# A nanobody against a Chitinophagaceae DUF4286 protein

The target was a DUF4286 domain-containing protein from Chitinophagaceae, possibly just one domain of it. The site was almost entirely helical, with one stretch running from Q17 to T33 and another from V73 to W86, followed by G87 in a loop. All structures and binding changes here were computed, not observed.

Target sequence: MFIYNITIKIAPEIHQQWLAWMGDEHITAMLATGKFTRHQLLRLREVDDSDGPTYALQLFAESKADYNAFKTVHEAAFLQTQRATWGEKMLSFSTLMEIVH

Starting nanobody, numbered sequentially rather than by an antibody scheme: QVQLQESGGGLVQAGGSLRLSCAASGTILIILTMGWYRQAPGKERELVAGISLGGFTNYADSVKGRFTISRDNAKNTVYLQMNSLKPEDTAVYYCAVFALVAGDDPSVAEYWGQGTQVTVSS

Here is the predicted structure of the unmutated complex.
Amino acid sequence: MFIYNITIKIAPEIHQQWLAWMGDEHITAMLATGKFTRHQLLRLREVDDSDGPTYALQLFAESKADYNAFKTVHEAAFLQTQRATWGEKMLSFSTLMEIVH
Amino acid sequence: QVQLQESGGGLVQAGGSLRLSCAASGTILIILTMGWYRQAPGKERELVAGISLGGFTNYADSVKGRFTISRDNAKNTVYLQMNSLKPEDTAVYYCAVFALVAGDDPSVAEYWGQGTQVTVSS
Repeated sequence: MFIYNITIKIAPEIHQQWLAWMGDEHITAMLATGKFTRHQLLRLREVDDSDGPTYALQLFAESKADYNAFKTVHEAAFLQTQRATWGEKMLSFSTLMEIVH
Repeated sequence: QVQLQESGGGLVQAGGSLRLSCAASGTILIILTMGWYRQAPGKERELVAGISLGGFTNYADSVKGRFTISRDNAKNTVYLQMNSLKPEDTAVYYCAVFALVAGDDPSVAEYWGQGTQVTVSS
């Protein structure tokens, strides 16, 4: 099992709107691709929050093939739409993790 | 498949107004984010404005206070009201939508219109 982990920094002025968008629109669309079976949205603690909070969105893929299909087919559209919605106020990067235990 | 039909472009004098429309049709389950982009000759395509399903908006700095994006979710249509137009707003304007599309394997993708010319004369 694999985790597509997205680390996200957001501007403080969009925090509440971004939480609503994340729950109502973004996570829903991510799961609707059929490539992820679960999600967690986590706030990072013990980090510098002076310029806004940091979150981790974790999306769980049953297989590497599901993750690879997401990266090839869907990821570019998600990156484009987050930029259209939030511009520079949402910054993110992703890492792939494998569950070993 | 998704088709986008843009309309409302044309020639206008500086200081004038135009309203662009873009209607999406096809095998659409839901449209998430909709937006307007523009490309002037010799320049890269740039975001003008975006609007989420929930109504959260984003504008390029160059158009803030002059342009207003809106959407009608019942009609799958996005609008761009462009006021106080300037010659530097001259470009081809493209509609884009981020949509979940029906099928045996539902997919999420971004779809683009063919573009509509906006020309602002001095």

At the start, the binder's CDR2 hydrogen-bonded to target E25 and the backbone of R83 and A84. In CDR1, binder T33 hydrogen-bonded to target T85, while CDR3 laid F98 against target A77, F78 and T81.

## CDR1 and CDR3 along the helices

Following L32->M/L100->I/S107->L, predicted binding was enhanced. Binder M32 settled against target E25, and I100 covered target A29 as well as A32, while L107 made no lasting contact. Binder F98 and V108 also reached target A29 and A32, respectively. Fuller coverage of these alanines may explain the gain, though no mutation was isolated. This became the parent sequence.

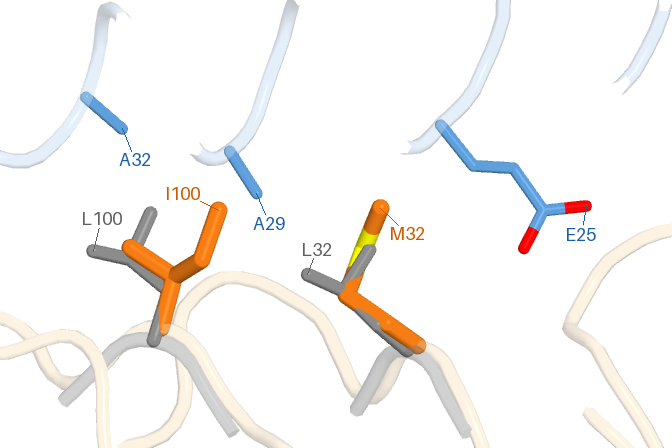
L32->M/L100->I near target E25, A29 and A32, with old side chains gray, new ones orange and target residues blue. Only one of the repeated predictions is pictured each time, with dashes for its possible hydrogen bonds; only those that persist from model to model count as bonds in the text.

Next came E110->I, which raised the computed affinity. The glutamate had rested on target Q80; isoleucine kept that contact and added A77. A nonpolar side chain probably suited the alanine's methyl group better than a carboxylate did. It was carried forward.

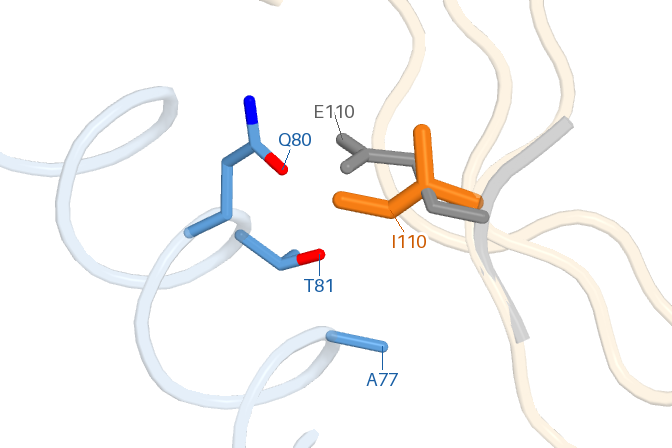
E110->I beside target A77, Q80 and T81.

## CDR2 and the flank of CDR3

The G50->R/I100->M/I110->L change seemed to hurt predicted binding badly. It put a long, charged residue near target A84 and reshaped both newly introduced isoleucines. No reliable complex emerged, so the cause could not be located.

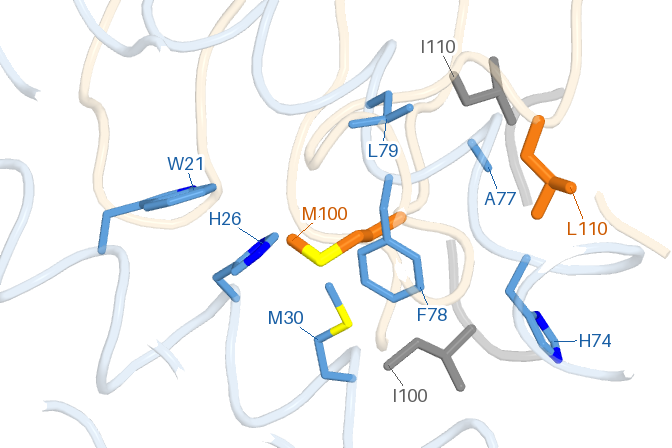
I100->M/I110->L laid onto the parent's pose, with target W21, H74, A77 and F78 among the residues drawn.

Modelled binding for G50->P was weaker than for the parent sequence. Glycine had only grazed target A84, whereas proline lay against A84 and T85. Despite new contacts in CDR1, binder G54 lost its backbone hydrogen bond to target E25, and binder T33 and F56 left target T81 and W21. Proline may have shifted the neighbouring loops.

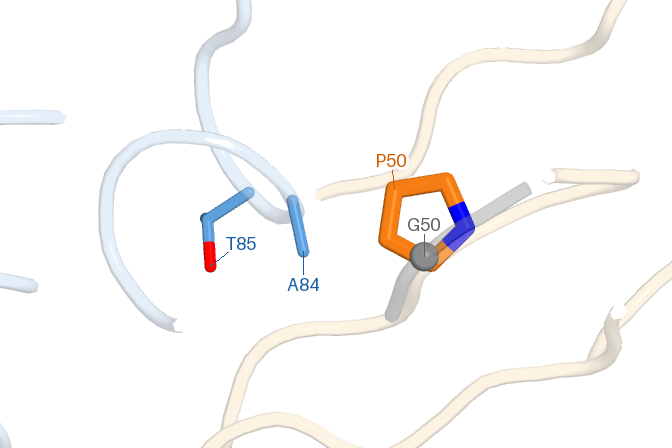
G50->P beside target A84 and T85.

Adding N58->Y/V108->S/A109->W was expected to make binding much weaker. Binder Y58 spread over target T85, W86 and G87 but gave up the hydrogen bond to A84's backbone. S108 gained a hydrogen bond to target H74 while abandoning target A32, T33 and F78, and W109 only brushed A77. Losing both a polar anchor and nonpolar packing plausibly outweighed the additions.

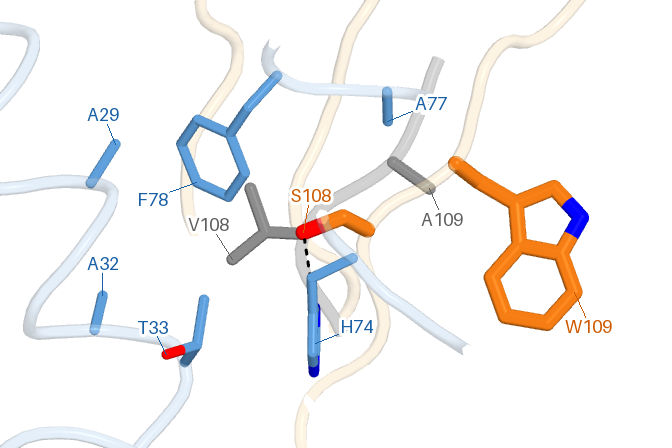
V108->S/A109->W near target A32, T33, H74, A77 and F78.

In the M32->L/F56->N/A109->Y variant, the predicted association was stronger. The restored binder L32 still met target E25, while N56 kept only W86 of the phenylalanine's partners, releasing Q17 and W21. Y109 reached target V73, and framework Y37 gained a hydrogen bond to target Q80. These additions may have compensated, but credit could not be divided. This became the parent sequence.

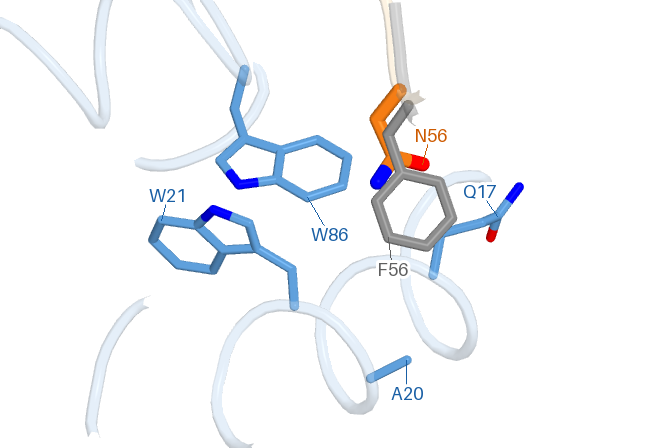
F56->N beside target Q17, A20, W21 and W86.

Following L53->I/N56->L/V108->Y, computed binding was sharply reduced. Binder I53 kept the E25 contacts, and L56 regained target Q17 and W21. Y108 hydrogen-bonded to target T81 but left target A32 and T33, while binder T33 lost T81 and Y37 lost its bond to Q80. The larger ring may have displaced the binder.

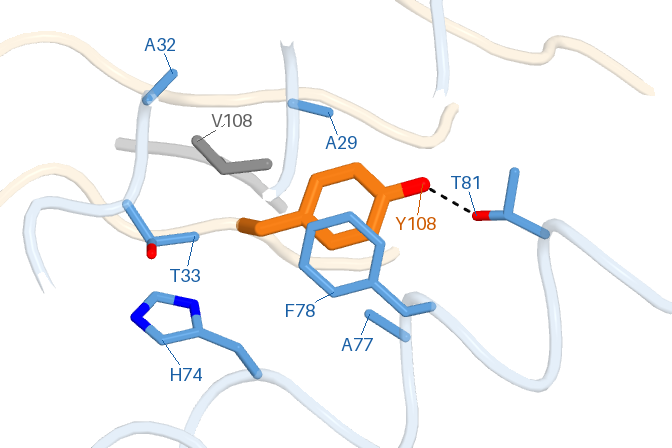
V108->Y among target A32, T33, H74, F78 and T81.

## The CDR3 loop

With P106->Y, the predicted affinity was greatly lowered. The proline had made only glancing contact with target H74, yet the variant had no dependable pose. Direct contacts did not explain this; proline may have been holding the loop in shape.

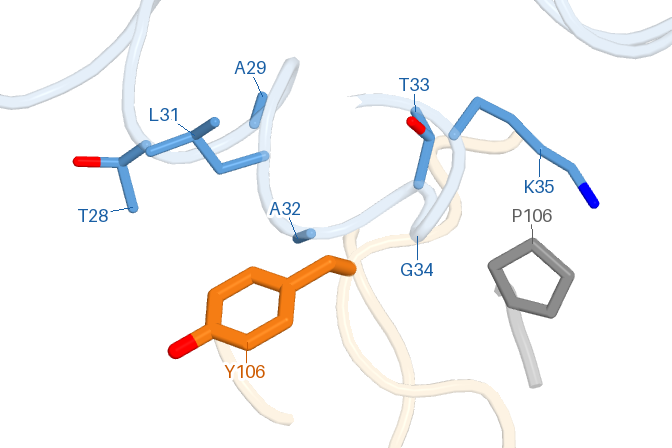
P106->Y laid onto the parent's pose, near target L31, A32, T33, G34 and K35.

The I110->P change appeared to hurt modelled binding. Proline kept target A77 but no longer reached Q80, and binder L32 and F98 lost target E25 and A29. Shorter reach and a constrained backbone could both have contributed.

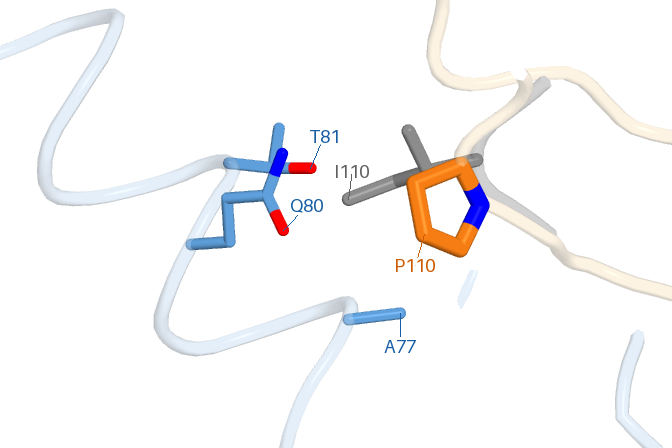
I110->P beside target A77, Q80 and T81.

Predicted binding strength for A102->L/L107->A/I110->V was far below the parent's. Binder position 102 stayed off the target, and A107 picked up target H74. V110, like proline, held A77 but missed Q80, and Y37's hydrogen bond to Q80 disappeared. This again suggested that Q80 mattered, although valine was not tested alone.

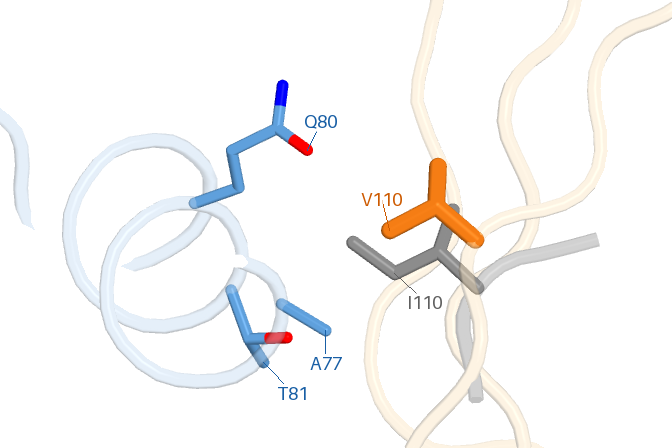
I110->V beside target A77, Q80 and T81.

## Around E25 and the centre of the interface

Introducing G54->M/N56->G/F98->V was expected to weaken binding greatly, and left no credible pose. Binder G54 had bonded to target E25, N56 had touched W86, and F98 had bridged target A29, A77, F78 and T81. Valine could hardly span that distance, but either CDR2 mutation might also have been responsible.

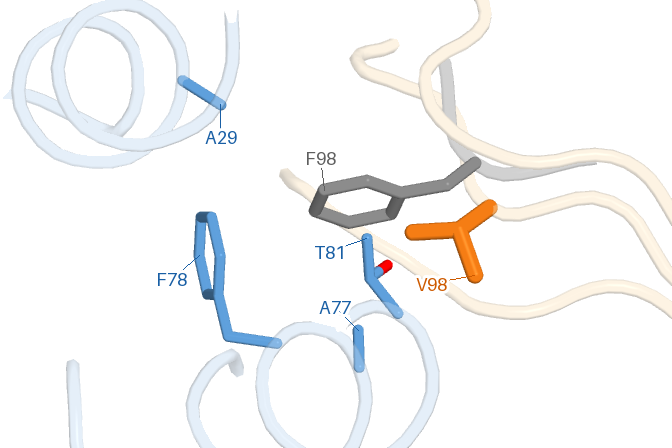
F98->V among target A29, A77, F78 and T81.

In the L32->Y/G50->D/L53->V variant, computed binding was much weaker. Both binder leucines had rested against target E25, and the new aspartate introduced charge near target A84. Without a trustworthy complex, altered packing and charge burial remained only possible explanations.

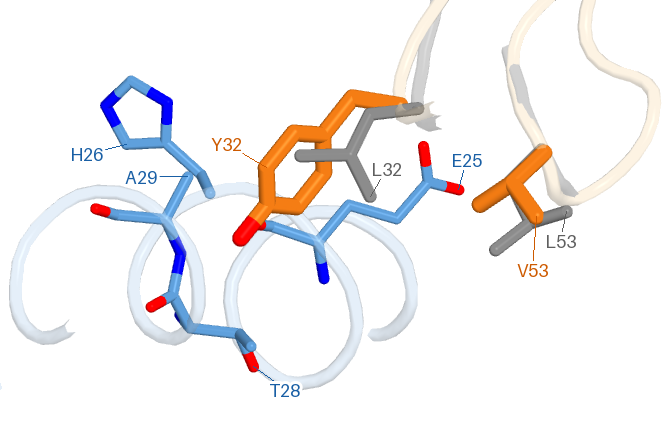
L32->Y/L53->V laid onto the parent's pose, near target E25, H26, T28 and A29.

After binder mutations T33->G/S52->G/L53->F, predicted binding dropped steeply, with no reliable pose. Glycine removed the side chain that had touched target T81 and hydrogen-bonded to T85. The other mutations stripped a marginal serine and added bulk beside target E25, so several causes were plausible.

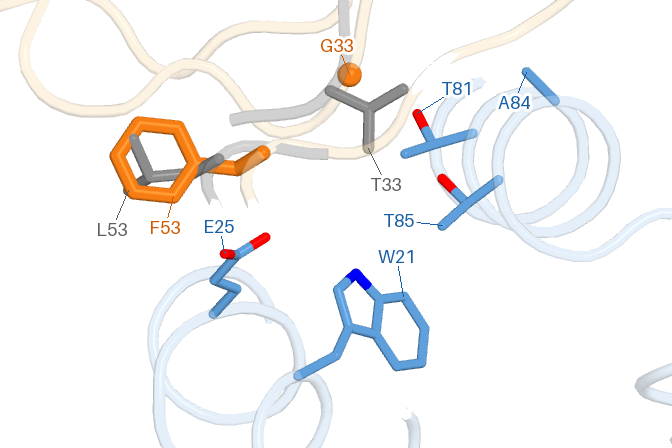
Binder T33->G/L53->F near target W21, E25, T81, A84 and T85.

## The CDR3 turn and the CDR2 face

With P106->S, the modelled affinity was far lower, and the pose was again uncertain. Since small serine failed as large tyrosine had, crowding near target H74 was an unlikely common cause. Loss of proline's backbone restraint fitted both results.

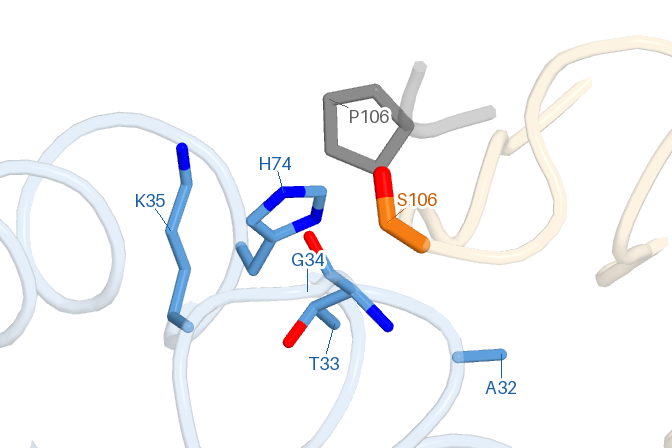
P106->S laid onto the parent's pose, near target A32, T33, G34, K35 and H74.

The S52->Q/L53->I/I100->E change was predicted to hurt severely and yielded no convincing complex. It enlarged a residue skimming target W21, E25 and T85, and placed a charge where binder I100 had covered target A29 and A32. I53 had retained its E25 contacts earlier, which cast more suspicion on the other two mutations.

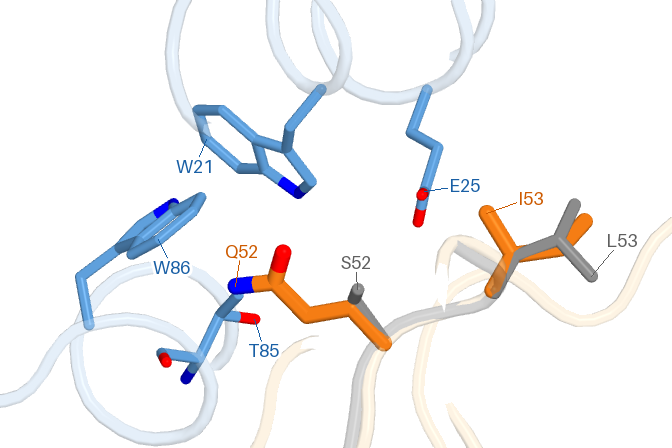
S52->Q/L53->I laid onto the parent's pose, near target W21, E25, T85 and W86.

Computed binding for G50->D/N56->F/D105->G was far below the parent's, without a dependable pose. Binder F56 had been accommodated against target W86 in earlier designs. Charge near target A84, or added flexibility where D105 had grazed target T33, therefore seemed likelier causes.

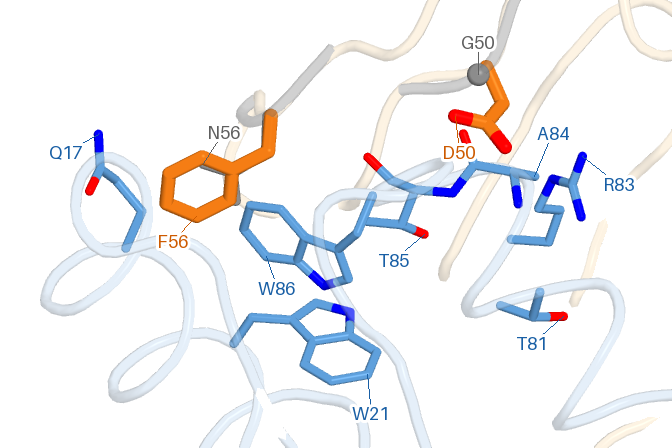
N56->F/G50->D laid onto the parent's pose, near target Q17, W21, A84, T85 and W86.

Adding G50->Y/N56->I/Y109->D was expected to make binding weaker. Binder Y50 lay against target A84 and I56 added Q17, but D109 gave up V73. The hydrogen bonds from binder T33 to target T85 and from N58 to target R83's backbone also vanished, as did I100's contact with A29. Even a large residue at 50 could thus be accommodated, though perhaps at its neighbours' expense.

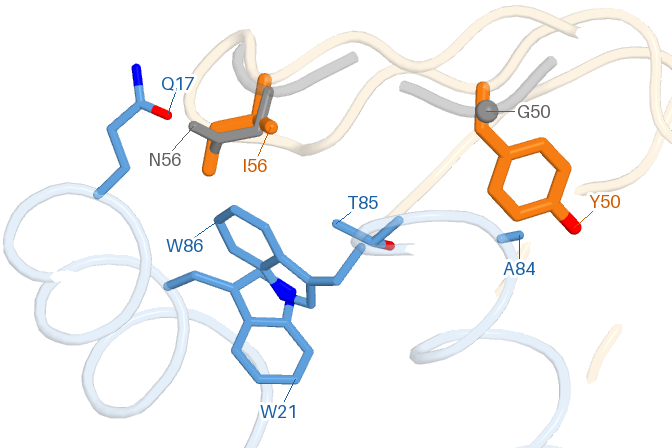
N56->I/G50->Y near target Q17, W21, A84, T85 and W86.

In the G50->S/L53->Q/G54->A variant, predicted binding was much weaker, and no pose could be trusted. Binder L53 and G54 had both offered backbone hydrogen bonds to target E25. Replacing two glycines and the leucine may have disturbed the turn that presented them.

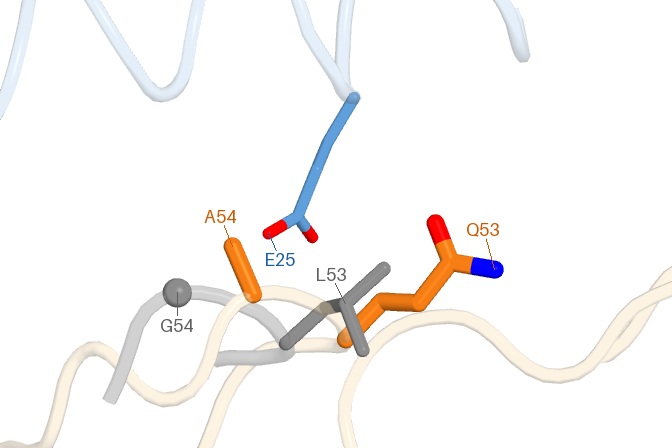
L53->Q/G54->A beside target E25.

## What this target wants

The best design carried F56->N/L100->I/S107->L/A109->Y/E110->I, with binder position 32 back at leucine. It was predicted to bind far better than the start, through a confidently modelled interface.

Final sequence: QVQLQESGGGLVQAGGSLRLSCAASGTILIILTMGWYRQAPGKERELVAGISLGGNTNYADSVKGRFTISRDNAKNTVYLQMNSLKPEDTAVYYCAVFAIVAGDDPLVYIYWGQGTQVTVSS

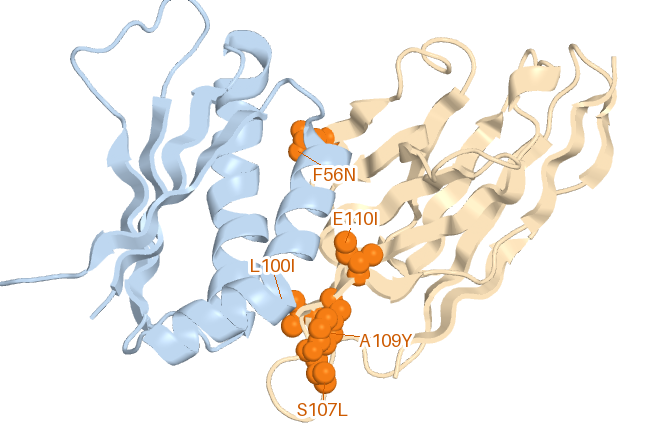
The final complex, with the target pale blue, the binder pale orange and side chains differing from the start as orange spheres.

The predictions favored nonpolar CDR3 side chains across the helices: aromatic F98 bridging target A29, A77, F78 and T81, I100 over target A29 and A32, and compact V108 against target A32, T33 and F78. Isoleucine at 110, reaching both A77 and Q80, was the only gain traced to a single mutation. Y109 extended this surface to target V73.

They also favored keeping the polar anchors: the backbone of binder L53 and G54 to target E25, binder T33 to T85, N58 to the R83 and A84 backbone, and Y37 to Q80. Binder position 56 did not appear to need a large hydrophobe.

The predictions argued against replacing binder P106, shortening I110 or adding a side chain at G50, although most evidence at 50 came from combined mutations. Above all, they disfavored new contacts that came at the cost of the existing anchors.